Q: A tyrosine on the bacterial mitomycin resistance protein sits among four side chains of a designed nanobody. What holds the two proteins together?

The target sequence is: MKTTRTGNDDKIVRLTDIPNIGPAMARDLNLLGIKQPEQLRGRDPYLLYGDLCRITGKHQDPCVLDVFIAAVRFLAGEPARPWYHYTAERKATLRRKKAADGSR

The starting nanobody is: QVQLQESGGGLVQAGGSLRLSCAASGGSISNYNVAWFRQAPGKAREFAAGITGKDGSTDYEDSVKGRFTISRDNAKNTMYLQMNSLKPEDTAVYYCAAFGLSPYDGPSDEDEGYYWGKGTQVTVSS

A: That tyrosine is target Y84, surrounded by binder N33, A35, F47 and F99. The binder's CDR3 loop also reaches target A24, M25, C63, W83 and K91. Numbering runs sequentially along each chain and follows no antibody scheme. All structures and effects on binding here are computed, not measured.

Q: Binder E112 in CDR3 forms a salt bridge with target K91. Is binding enhanced by E112F?

A: No, predicted binding is diminished, and no reliable pose emerges. Losing the charge pair is the likely cost.

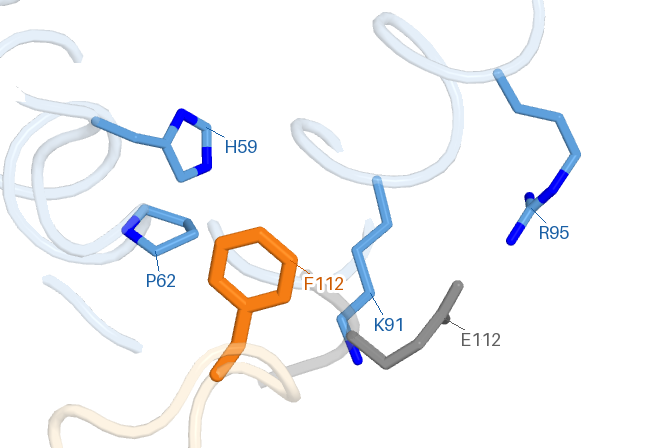
E112F overlaid on the parent pose near target P62 and K91, with the old side chain gray, the new one orange and target residues blue. Here and below, any dashes link polar atoms that lie close in one sampled model; the description keeps to bonds found in a majority of the models.

Q: In CDR3, S102 grazes target W83 and G106 grazes target D61. Do S102V and G106N make the binder less effective?

A: Yes, far less effective in the prediction. The variant cannot be placed with confidence, which such faint contacts do not explain.

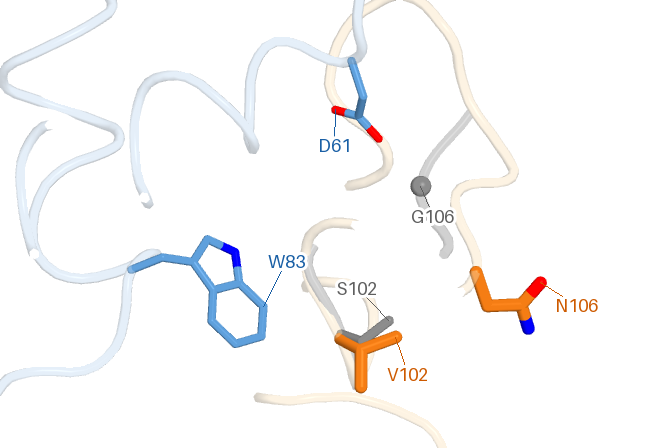
S102V and G106N overlaid on the parent pose beside target D61 and W83.

Q: T52 in CDR2 brushes target Y84, and G100 in CDR3 brushes target W83. Does T52S with G100K improve binding?

A: Yes, predicted binding improves, and this becomes the parent sequence, the base for further substitutions. S52 still only brushes Y84, while K100 forms a salt bridge with target D61 and rests against target C63. Binder F99 gains contact with target W83, and binder Y104 loses target V64. The new charge pair plausibly helps, though neither substitution is tested alone.

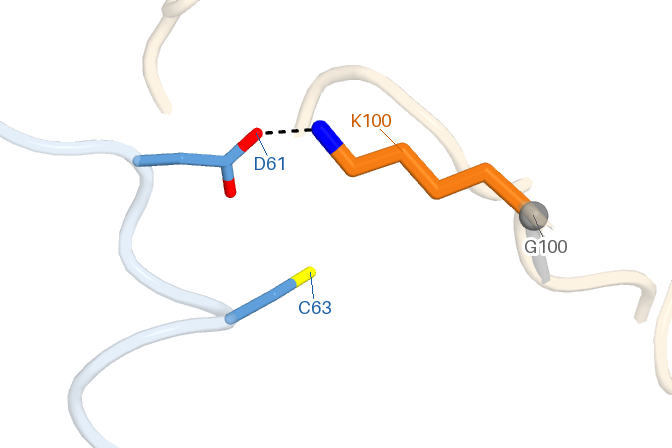
G100K with target D61 and C63.

Q: In CDR3, F99 lies against target W83, Y84 and T87, L101 skims W83, and E110 has no steady partner. Is binding enhanced by F99Y, L101T and E110D together?

A: No, it is predicted to be greatly diminished, with no dependable pose. An added hydroxyl may suit the aromatic surroundings of F99 poorly, but the three effects cannot be separated.

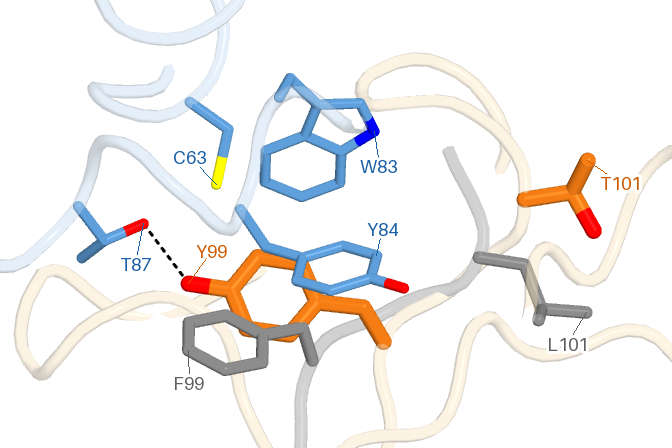
F99Y and L101T with target W83, Y84 and T87.

Q: P103 in CDR3 nestles against target C63, V67 and W83. Does P103A render the binder less effective?

A: Yes, less effective as modelled. The binder adopts a different pose, with A103 just reaching target T16. Proline probably both fills this hydrophobic patch and shapes the loop.

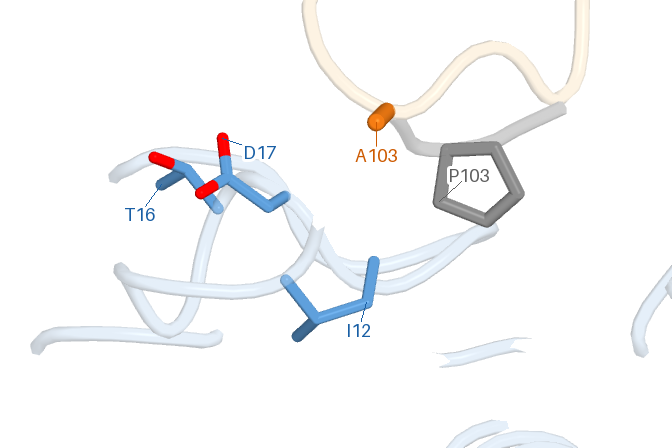
P103A near target I12, T16 and D17, with the parent overlaid on the new pose.

Q: D59 in CDR2 pairs with target R81, contacts P82 and hydrogen-bonds to H85. In CDR3, Y104 meets target A24, M25 and D28, while Y114 lies against target T87 and K91, hydrogen-bonding to the latter. Do D59E, Y104M and Y114Q improve binding?

A: No, they make predicted binding far worse and leave the pose uncertain. Disturbing three hydrogen-bonding side chains at once may be too much.

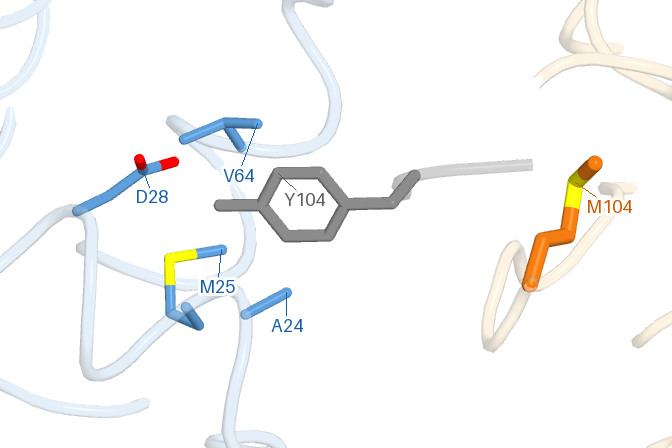
Y104M overlaid on the parent pose near target A24, M25 and D28.

Q: G50 in CDR2 lightly touches target Y84. Is binding enhanced by G50E plus D59N and Y114F, at the positions facing target R81 and K91?

A: No, computed binding is sharply diminished, and no pose is trustworthy. Crowding at Y84, the lost charge and the lost hydroxyl are all possible causes.

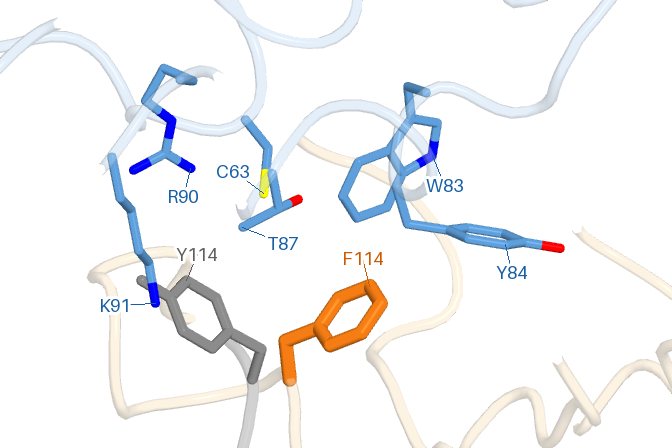
Y114F with target T87, R90 and K91.

Q: Binder S52 only brushes target Y84. Does S52D make the binder less effective?

A: No, it is predicted to be about equally effective, and the parent sequence stays. D52 gains a backbone hydrogen bond with Y84 while binder A35 loses contact with that tyrosine, perhaps an even trade.

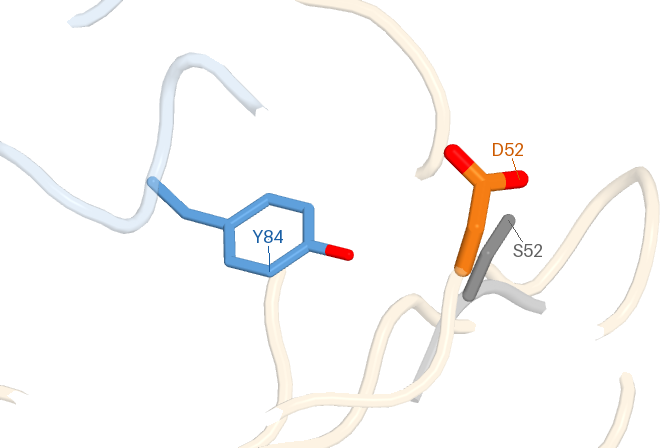
S52D with target Y84.

Q: N33 in CDR1 rests on target Y84, which binder G50 grazes. Do N33Y and G50I improve binding?

A: No, modelled binding is far worse, without a convincing pose. Two larger side chains may leave Y84 too little room.

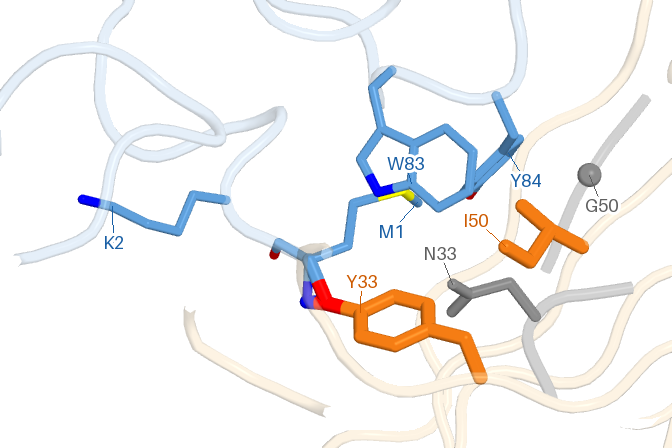
N33Y and G50I with target W83 and Y84.

Q: Binder Y104 lies against target A24 and M25 and hydrogen-bonds to D28. Is binding enhanced by Y104W?

A: No, it is predicted to fall steeply, and the placement becomes unreliable. The larger indole may not fit this spot.

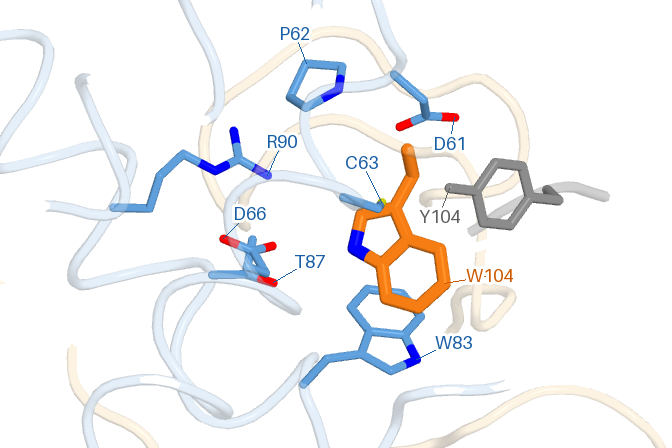
Y104W overlaid on the parent pose, with target D61, C63 and W83.

Q: I51 in CDR2 skims target Y84, and binder E110 lacks a steady contact. Do I51Y and E110G render the binder less effective?

A: No, about equally effective by prediction, and neither is kept. Y51 still skims Y84, G110 grazes target D61 and P62, and framework F47 loses its contact with Y84. Both substituted positions seem peripheral.

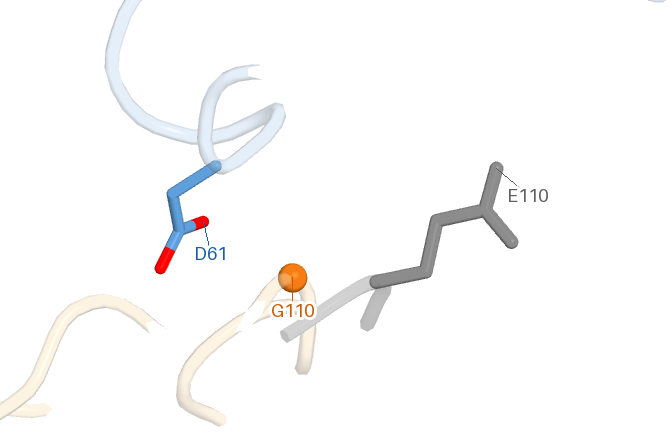
E110G near target D61, with the parent overlaid on the new pose.

Q: Binder D59 and Y114 make polar contacts with target R81, H85 and K91, while D109 in CDR3 has no steady partner. Do D59L, D109L and Y114L improve binding?

A: No, they make computed binding much worse, with no clear pose. A likely reason is that leucine cannot replace those polar bonds.

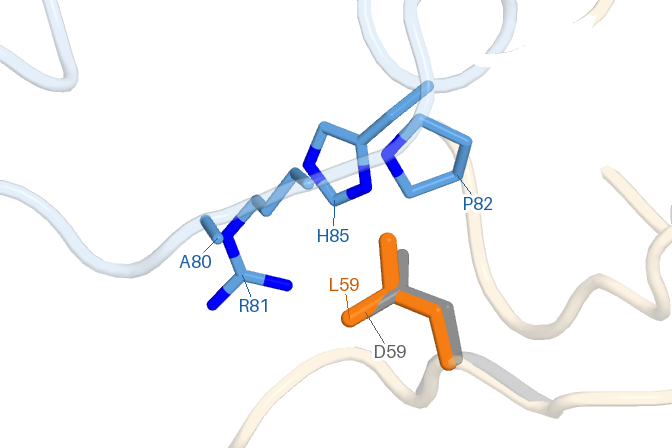
D59L overlaid on the parent pose near target R81, P82 and H85.

Q: Binder K100 engages target D61 and C63, and binder Y114 engages target T87 and K91. Is binding enhanced by K100R with Y114F?

A: No, predicted binding is greatly diminished. R100 keeps the salt bridge but loses C63, and F114 keeps T87 but loses K91. Either loss could matter, conservative as both substitutions look.

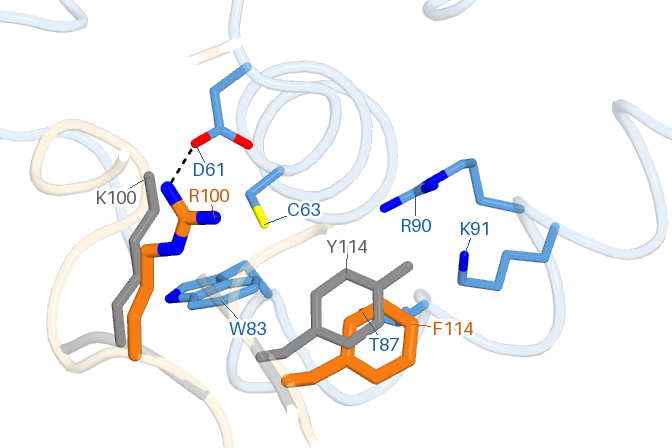
K100R and Y114F with target D61, C63, T87 and K91.

Q: Binder N33 contacts target Y84, and S108 in CDR3 brushes target H59 and D61. Do N33F and S108K make the binder less effective?

A: Yes, far less effective as modelled, and the pose is unresolved. As with N33Y, a ring may crowd Y84, though neither aromatic substitution appears alone.

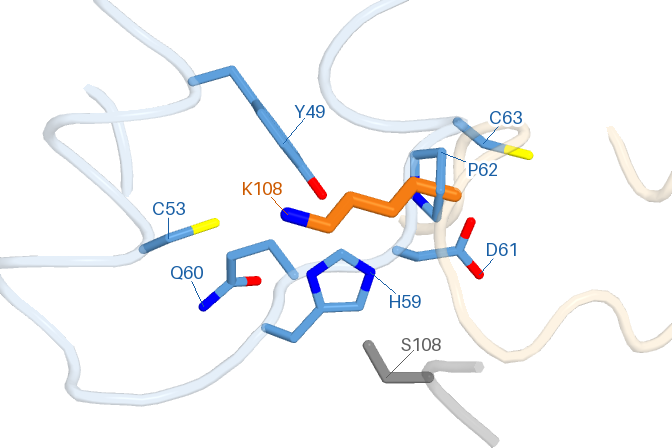
S108K overlaid on the parent pose near target H59, Q60 and D61.

Q: Binder F99 spans target W83, Y84 and T87, whereas S108 makes only glancing contacts. Do F99S and S108T improve binding?

A: No, predicted binding is far worse, with no credible pose. Removing the phenyl ring probably leaves a gap in the interface, although S108T may contribute.

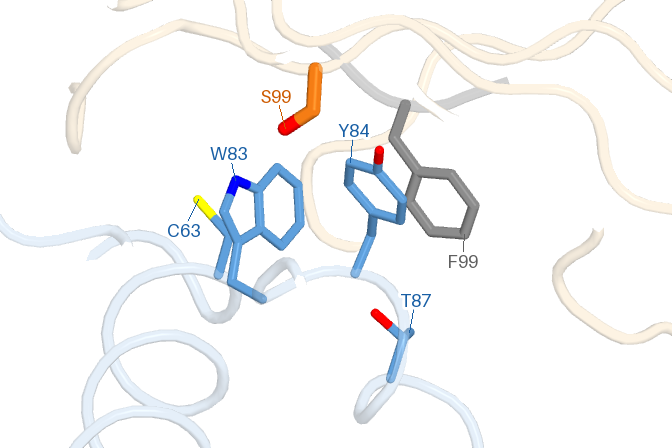
F99S with target W83, Y84 and T87.

Q: Is binding enhanced by D59L alone, replacing the aspartate that meets target R81, P82 and H85?

A: No, it is greatly diminished in the prediction. L59 retains P82 but loses the salt bridge and hydrogen bond, and binder A35 loses target Y84. This suggests that packing cannot stand in for the polar contacts here.

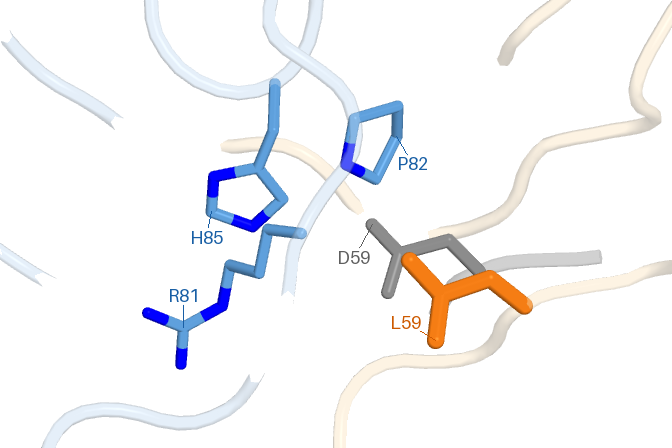
D59L with target R81, P82 and H85.

Q: Binder S52 grazes target Y84, F99 covers target W83, Y84 and T87, and E112 now just skims target D61 and C63. Do S52D, F99L and E112D render the binder less effective?

A: Yes, it is expected to be less effective. L99 keeps only Y84, and D112 pairs with target R90 and K91 but sits near the like-charged D61. Binder Y114 gains a hydrogen bond to T87, while binder A35 and R45 lose contacts. Since S52D alone is about neutral, the other two are likelier causes.

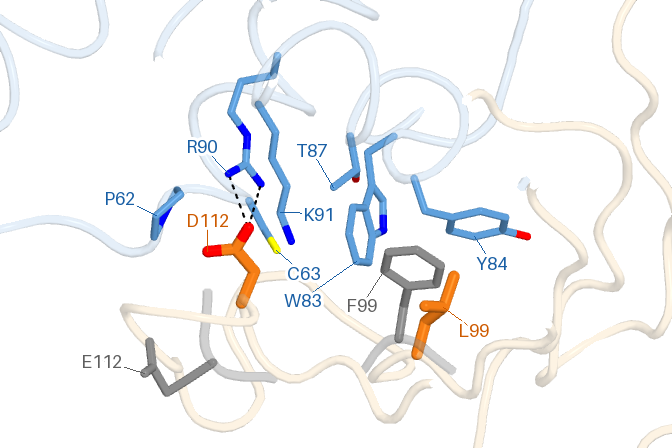
F99L and E112D with target W83, Y84, R90 and K91.

Q: Binder Y104 contacts target A24, M25 and D28, P107 in CDR3 grazes target D61, and Y114 contacts target T87 and K91. Do Y104E, P107G and Y114D improve binding?

A: Yes, predicted binding improves, and all three enter the parent sequence. E104 lightly touches target G22 through M25, G107 has no steady contact, and D114 forms a salt bridge with K91. That charge pair may help, but no substitution can be credited separately.

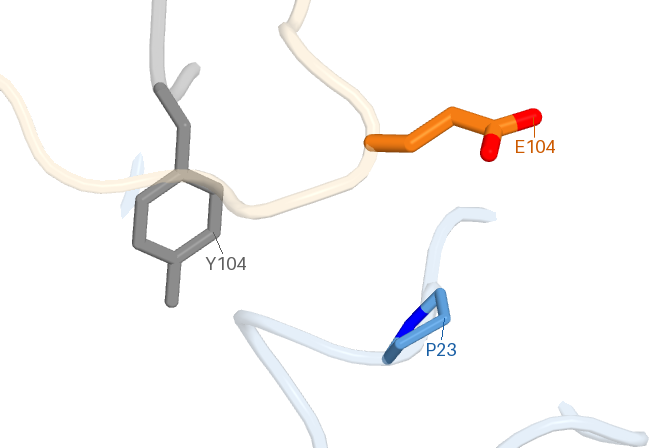
Y104E near target P23, with the parent overlaid on the new pose.

Q: Binder G106 has no steady target contact in this parent sequence. Is binding enhanced by G106E?

A: Yes, predicted binding is enhanced, and the substitution is kept. E106 has no steady partner either, so its contacts do not explain the gain.

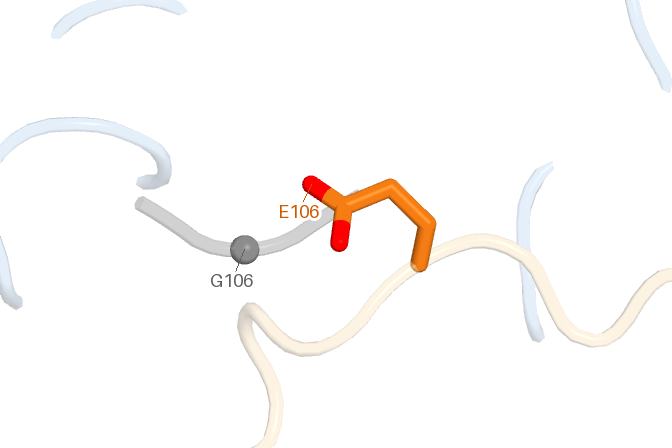
G106E with the parent overlaid on the new pose and no target residue close enough to draw.

Q: Which design comes out best overall?

A: The one carrying T52S, G100K, Y104E, G106E, P107G and Y114D. It has a confidently modelled interface and is predicted to bind far better than the start.

Its sequence is: QVQLQESGGGLVQAGGSLRLSCAASGGSISNYNVAWFRQAPGKAREFAAGISGKDGSTDYEDSVKGRFTISRDNAKNTMYLQMNSLKPEDTAVYYCAAFKLSPEDEGSDEDEGDYWGKGTQVTVSS

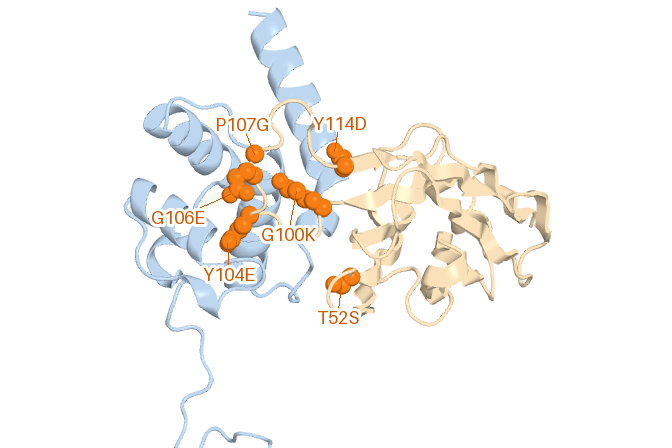
The final complex, with the target pale blue, the binder pale orange and side chains that differ from the start as orange spheres.

Q: What does this target want from a binder?

A: The predictions favor a snug hydrophobic center. Binder F99 covers target W83, Y84 and T87, and P103 meets target V67 and W83. Binder N33, A35 and F47 surround target Y84, while framework F37 and R45 rest on target A88.

Around that center, they favor matched polar groups: binder D59 for target H85, K100 for target D61, and E112 and D114 for target K91. Binder E104 ends up hydrogen-bonded to the backbone of target G22, A24 and M25, where the start of a helix should suit a carboxylate. Glutamate is also favored at binder position 106, for no evident contact reason.

They disfavor hydrophobic replacements for binder D59 or E112, alanine at 103 and tryptophan at 104. On the weaker evidence of combined substitutions, they also argue against replacing F99 or K100, adding bulk at 33 or 50, and putting a nonpolar side chain at 114.